# Editing a helical minibinder against an archaeal glutamine amidotransferase domain

The target is an archaeal glutamine amidotransferase domain-containing protein: MKNPIVLLIDMCKEDLHSLEFVRPIEEILIKEGRKYFVKKCSEIDDASLKKCSCVIISGTSLMDEDYLNYKDRFLFLKNFKKPVLGICAGMQIIAMIFSGKLAKSQEIGPQRIFFKRKFLGLEGDINVYSLHNYSVKNIKSFEVFAESEKSIQAFKHRDREIYGVMFHPESRNKKLIANFLK

The starting design is a 68-residue minibinder: NEEIEEISEEYEELMELAEKYLHDEEKKVDIIAALKELLAKARKYPDDDELSDYRILITYAVDRLKNN

Computed backbone of the complex, before any changes:
Amino acid sequence: MKNPIVLLIDMCKEDLHSLEFVRPIEEILIKEGRKYFVKKCSEIDDASLKKCSCVIISGTSLMDEDYLNYKDRFLFLKNFKKPVLGICAGMQIIAMIFSGKLAKSQEIGPQRIFFKRKFLGLEGDINVYSLHNYSVKNIKSFEVFAESEKSIQAFKHRDREIYGVMFHPESRNKKLIANFLK
Amino acid sequence: NEEIEEISEEYEELMELAEKYLHDEEKKVDIIAALKELLAKARKYPDDDELSDYRILITYAVDRLKNN
Repeated sequence: MKNPIVLLIDMCKEDLHSLEFVRPIEEILIKEGRKYFVKKCSEIDDASLKKCSCVIISGTSLMDEDYLNYKDRFLFLKNFKKPVLGICAGMQIIAMIFSGKLAKSQEIGPQRIFFKRKFLGLEGDINVYSLHNYSVKNIKSFEVFAESEKSIQAFKHRDREIYGVMFHPESRNKKLIANFLK
Repeated sequence: NEEIEEISEEYEELMELAEKYLHDEEKKVDIIAALKELLAKARKYPDDDELSDYRILITYAVDRLKNN
């Protein structure tokens, strides 16, 4: 693709949530000189998927679970060959599309997690910011790169460039997103 | 930076008020408005890690106040 374009999928129900969970990702894309366009998770269509070179799926606020109503809009992931990064809610959706399940597991706040191997530029002890009500289970299609005591925190699909993180790199660890774009 | 320090001080005050008045319908309205104004100030410093953390927590506090 001559001018690669990022599809940024907005998982947020409310505009305030988009300002806090999507806008920081847009700012990173602009800083990296990347063209992009934004679609709500309810509005994903084949034309958008065909045009983009990669996909970033945002997180959202802790009390916003509206994205779970749109899981079927992500069925394209089963046959999608372009890179994908899912953040928090995005990681949860990725897991479910590949036969994983959600389990209740709340983490709120800063924590240190250990990356046992290099993951999008992160390695070793990394300070992250968690804001989630769920962990993911039954993720056999994915290799786990980091865990907290309560949840899987980072994974990559064994055969594709599909990445998920449960923490929020758009607030802390923005390098992860920049490295995904390289 | 003096503005970052001022934001941090206001954060501590408003988060205490948000918890204290979580169920007070009249106080909630003013606290929500103040929290949204604080978010707008904090957005000016997107590379500051502590303010980025505060923005997440403020957003959660606004949601809690609206839903209680």

The site mixes charged and nonpolar surface. One helical stretch of the target presents Leu16, His17, Leu19, Glu20 and Phe21. Strands contribute Ile108, Tyr129 and Leu131, while loops supply Ser61 to Met63 and Glu170 to Arg172. The binder meets this surface mostly with its third helix, helped by its second helix and the loop between them.

All structures and binding effects here come from computation, not from experiment. Each variant is built on, and compared with, the best design so far, called the template.

## Around the target's Glu20

The first variant combines R43M in helix 2 with R55Y and L57F in helix 3, and it is expected to be a weaker binder. In the template, both arginines form salt bridges with the target's Glu20, and Leu57 rests against the target's Tyr129. The variant cannot be placed reliably on the target, so its contacts are unknown. Removing two positive charges beside a glutamate is a plausible cause, though no edit is isolated.

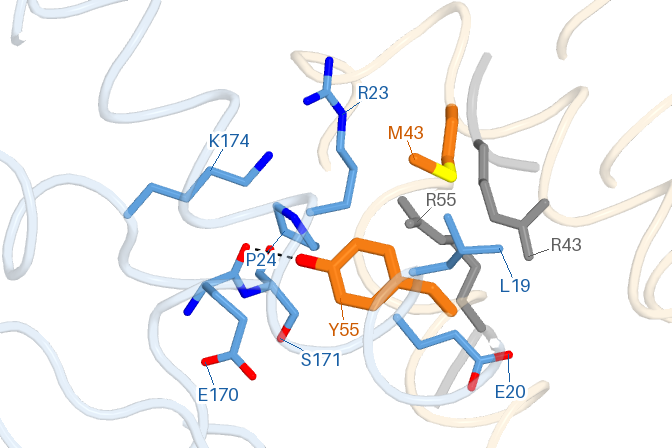
R55Y and R43M near the target's Leu19, Glu20 and Arg23, with old side chains in gray, new ones in orange and target residues in blue. These views use one predicted model apiece and draw its polar contacts as dashes; the discussion ignores those that don't recur across predictions.

R43A on its own is predicted to be deleterious. The binder's Arg43 lies against the target's Leu19 as well as pairing with Glu20. No dependable complex emerges with alanine, which probably lacks both the reach and the charge for those roles.

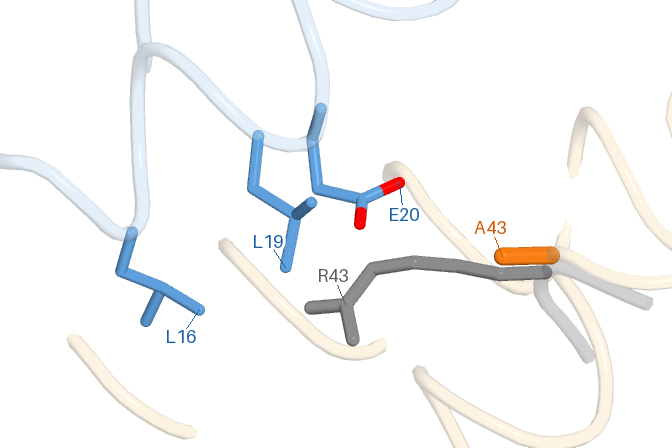
R43A beside the target's Leu16, Leu19 and Glu20.

With L39R, one turn earlier in helix 2, predicted binding is weaker. The binder's Leu39 sits against the target's Glu20, so arginine might seem a natural partner, yet the binding mode becomes uncertain. The position may suit a compact nonpolar side chain better than a long charged one.

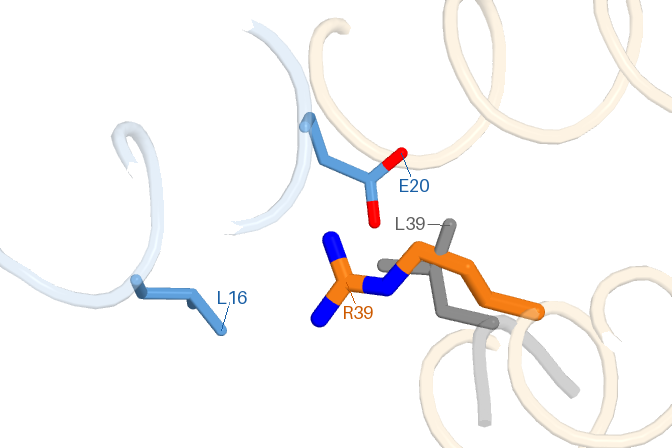
L39R beside the target's Leu16 and Glu20.

## Along helix 3 and the loop before it

The variant carrying D47A, D53N and D63S is expected to be a weaker binder. In the template, Asp47 in the loop pairs with the target's Lys174. On helix 3, Asp53 pairs with the target's Arg172, and Asp63 hydrogen-bonds to the target's His17 and Ser61. All three charges go at once and the resulting placement is unreliable, so the cost cannot be divided among them.

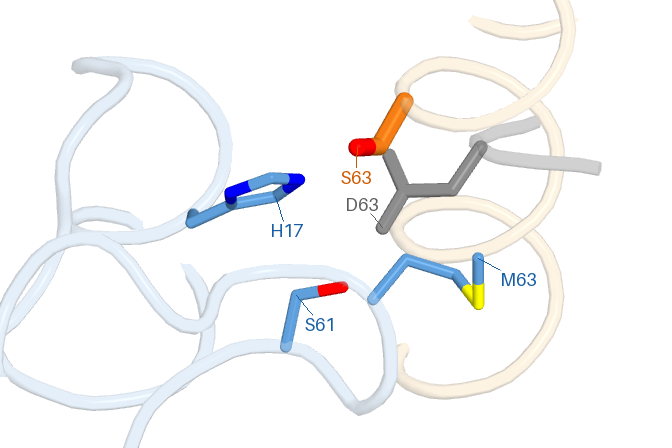
D63S among the target's His17, Ser61 and Met63.

T59V, in the middle of helix 3, is predicted to be beneficial. Threonine only grazes the target's His17, Glu20, Phe21 and Ser61, whereas valine settles against Glu20. The swap replaces a hydroxyl with a methyl, which may improve packing and avoid burying a poorly satisfied polar group. Although the binder's Asn67 loses contact with the target's Met63, this variant becomes the template.

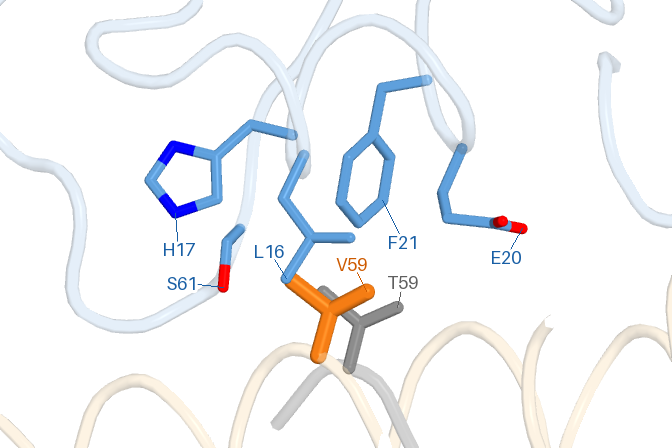
T59V with the target's Leu16, His17, Glu20, Phe21 and Ser61.

With L39K, D53Y and D63S together, predicted binding is much weaker. The template's Leu39 touches the target's Leu16 and Glu20, its Asp53 meets Tyr129 and Arg172, and its Asp63 bonds to His17 and Ser61. The new contacts cannot be read with confidence. A positive charge at binder position 39 and serine at 63 have each appeared in a weaker variant already, making both suspects and leaving the tyrosine's effect open.

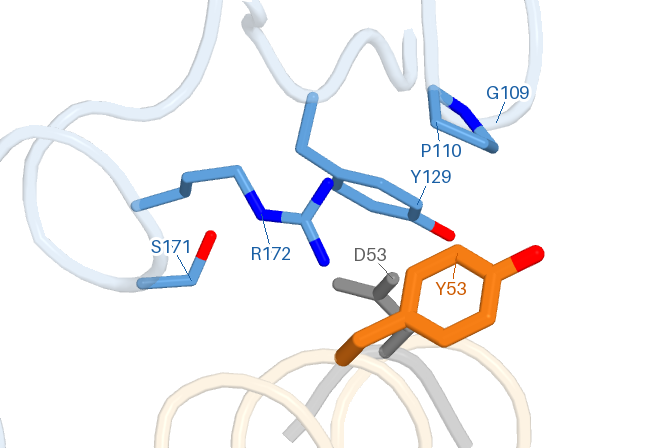
D53Y near the target's Gly109, Tyr129 and Arg172.

The helix 3 edit L57M is expected to give a stronger binder. In the current template, Leu57 only brushes the target's Ile108, Tyr129 and Leu131. Methionine makes firm contact with Ile108, probably because its unbranched, flexible chain reaches farther. Elsewhere, the binder's Arg43 comes close to the like charge of the target's Arg23. Met57 joins Val59 in the template.

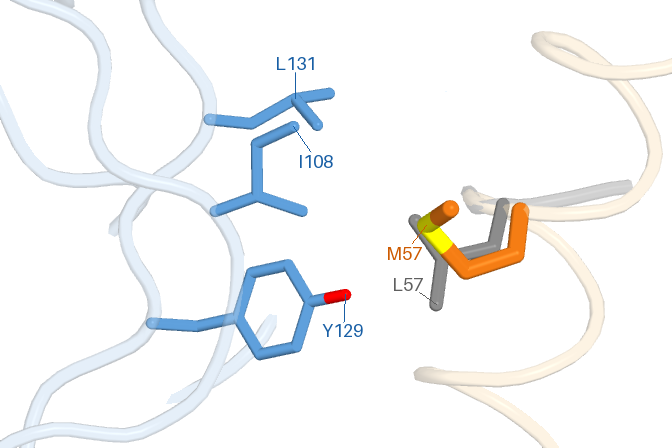
L57M facing the target's Ile108, Tyr129 and Leu131.

Combining D53V, D63L and R64F is predicted to be strongly deleterious. These edits make three charged helix 3 positions nonpolar, including Arg64, which lies against the target's Met63. There is no trustworthy complex to inspect. However, leucine's side chain cannot reproduce the hydrogen bonds from Asp63 to the target's His17 and Ser61, which may explain part of the drop.

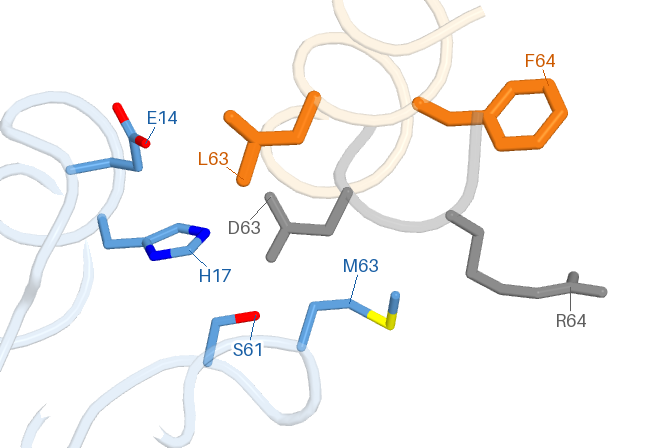
D63L and R64F near the target's Glu14, His17, Ser61 and Met63.

## Helix 2 and the ends of helix 3

The variant with L39P, R43K and D49L is expected to be a weaker binder. Leu39 contacts the target's Leu16 and Glu20, while proline hardly reaches Glu20. Lys43 pairs with the target's Glu20, whereas this template's Arg43 pairs with Glu27. Binder position 49 stays marginal, and Val59 gains contact with the target's His17. Proline is a likely culprit because it gives up packing and tends to disrupt helices, but it is not tested alone.

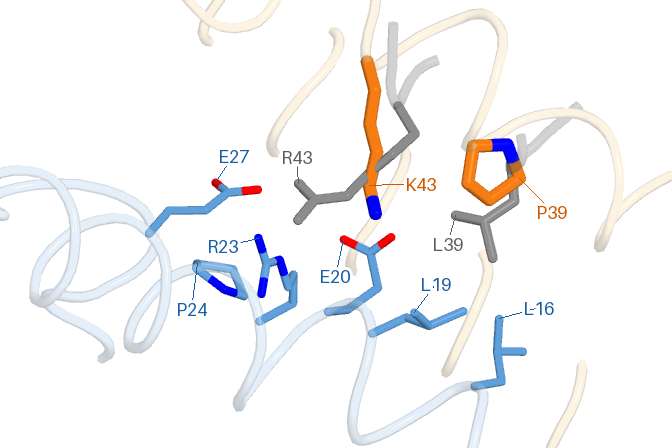
R43K and L39P alongside the target's Leu16, Glu20, Arg23 and Glu27.

For V62T, late in helix 3, predicted binding is weaker. Valine nestles against the target's Leu16, but threonine only skims it, and the binder's Val59 loses its own contact with Leu16. A backbone hydrogen bond gained between the binder's Pro46 and the target's Lys174 does not make up the difference. This nonpolar patch seems to prefer a methyl to a hydroxyl.

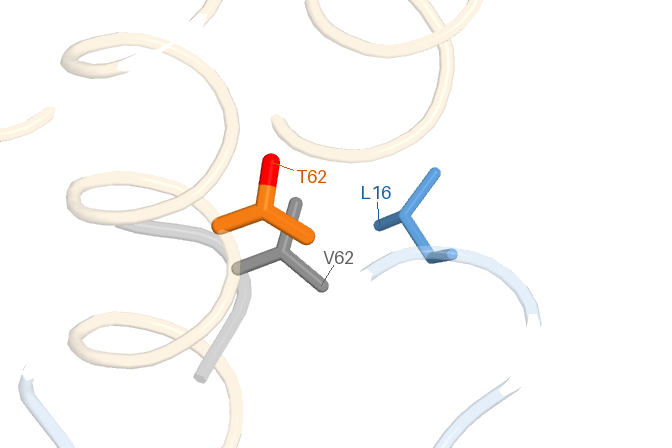
V62T next to the target's Leu16.

D49Q, at the start of helix 3, is predicted to be neutral. Aspartate scarcely meets the target's Ser171 and Arg172, while glutamine hydrogen-bonds to the Ser171 backbone and leans on Arg172. Meanwhile, the binder's Val59 loses contact with the target's Leu16. The changes may cancel, or a bond at the rim may be worth little against water. The template keeps Asp49.

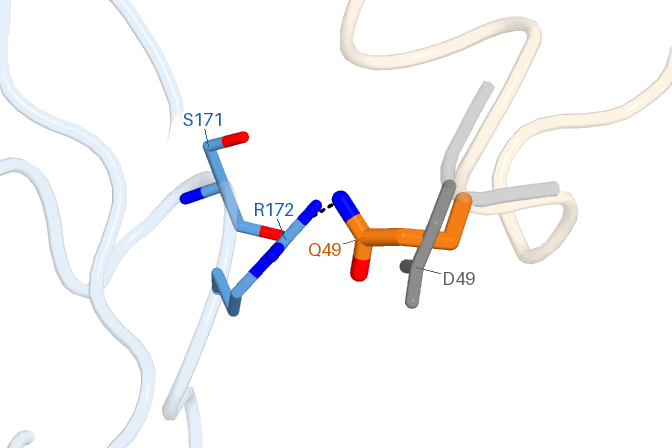
D49Q next to the target's Ser171 and Arg172.

With D63Y alone, predicted binding is much weaker. The template's Asp63 hydrogen-bonds to the target's His17 and Ser61 and fits against Met63, whereas the tyrosine variant finds no convincing placement. A bulky ring probably cannot match the fit or bonding of a small carboxylate, consistent with the earlier variants that replace this aspartate.

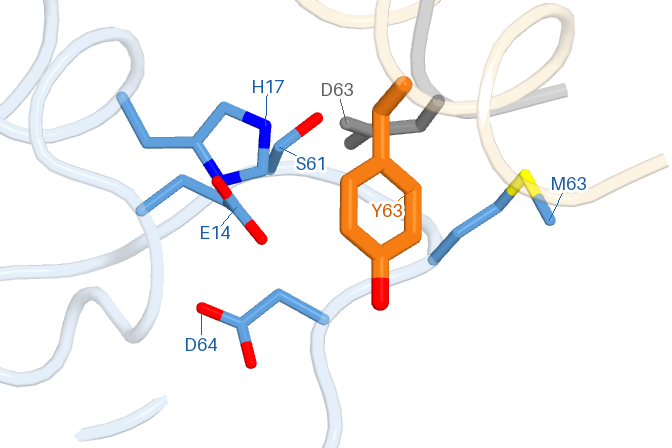
D63Y surrounded by the target's Glu14, His17, Ser61, Met63 and Asp64.

## The first half of helix 3

R55K is predicted to be deleterious. Arginine both lies against the target's Glu20 and forms a salt bridge with it, while lysine keeps only the packing. New contacts from the binder's Pro46 to the target's Lys174, and from its Ser52 and Asp53 to Ser171, do not compensate. Since the charge is unchanged, arginine's longer reach and broad tip probably matter.

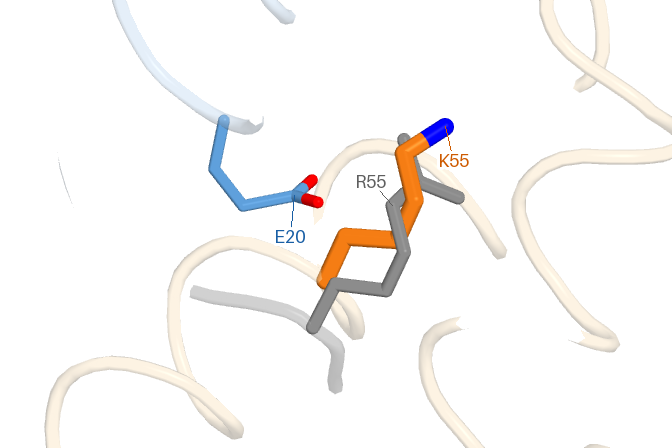
R55K beside the target's Glu20.

The I56K variant is expected to be a stronger binder. Isoleucine sits against the target's Phe21, Tyr129 and Leu131. Lysine keeps those contacts, extends to His168, Glu170 and Ser171, forms a salt bridge with Glu170 and hydrogen-bonds to the Glu20 backbone. Its hydrocarbon stem appears to do isoleucine's job while its charged tip finds polar partners. The binder's Asp49 and Val59 also gain contacts with the target's Arg172 and His17, respectively. Lys56 enters the template.

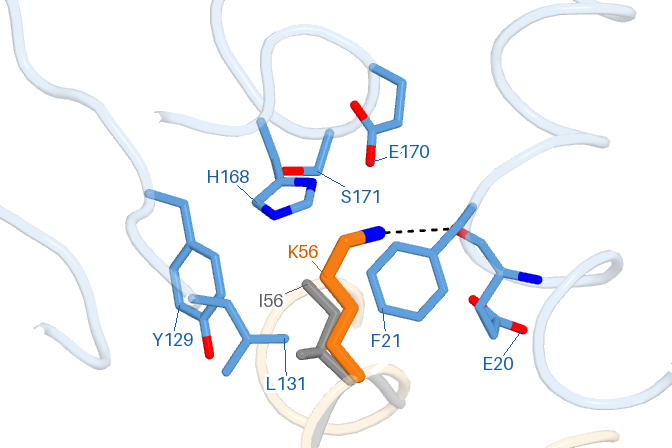
I56K among the target's Glu20, Phe21, Tyr129, Leu131, His168 and Glu170.

Together, E3S, S52G and D53F are predicted to be beneficial. Binder position 3, in a loop, has no consistent target contact before or after, and position 52 only grazes the target's Ser171 either way. Phe53 gives up the aspartate's salt bridge with the target's Arg172, keeps contact with Tyr129 and adds Gly109.

Elsewhere, the binder's Lys56 trades its contact with the target's Tyr129 for packing against Glu20 and a hydrogen bond to Ser171. The binder's Asp47 loses its bridge to Lys174, and Arg43 is no longer close to the target's Arg23. Aromatic packing is a plausible source of the gain, but no edit is isolated. All three are carried forward.

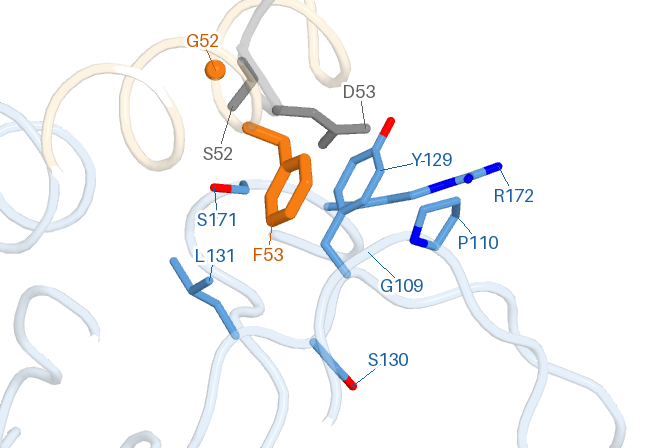
D53F and S52G near the target's Gly109, Tyr129, Ser171 and Arg172.

## The interface as a whole

The best design carries E3S, S52G, D53F, I56K, L57M and T59V. Its interface is modelled with confidence, and its predicted binding is much stronger than that of the start.

Its sequence is: NESIEEISEEYEELMELAEKYLHDEEKKVDIIAALKELLAKARKYPDDDELGFYRKMIVYAVDRLKNN

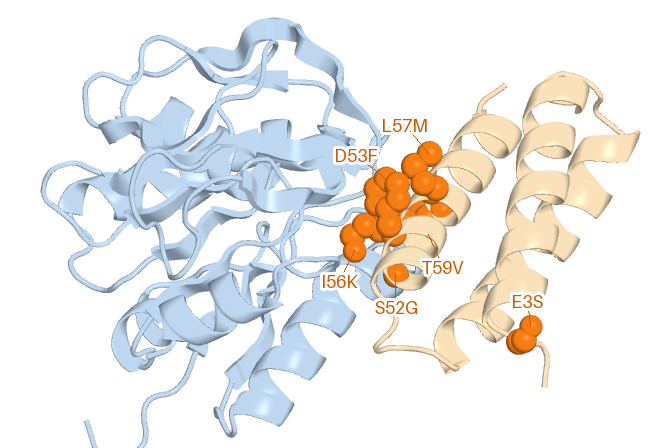
The final complex, with the target in pale blue, the binder in pale orange and side chains that differ from the start as orange spheres.

The predictions favor a binder whose third helix carries a few precisely matched polar residues. Asp63 bonds to the target's His17 and Ser61, Arg55 pairs with Glu20, and Lys56 reaches past Phe21 and Leu131 to Glu170. From helix 2, Arg43 gives the target's Glu20 another partner.

Around these, the predictions favor nonpolar side chains: Leu39, Val59 and Val62 near the target's Leu16 and Glu20, and Met57 against its Ile108. Phenylalanine at binder position 53 appears to suit the target's Gly109 and Tyr129, though the evidence comes from a combined edit.

The changes to avoid, by these predictions, are replacing Asp63, trimming Arg43 to alanine, putting a positive charge at position 39, and even the conservative-looking swaps to lysine at 55 or threonine at 62.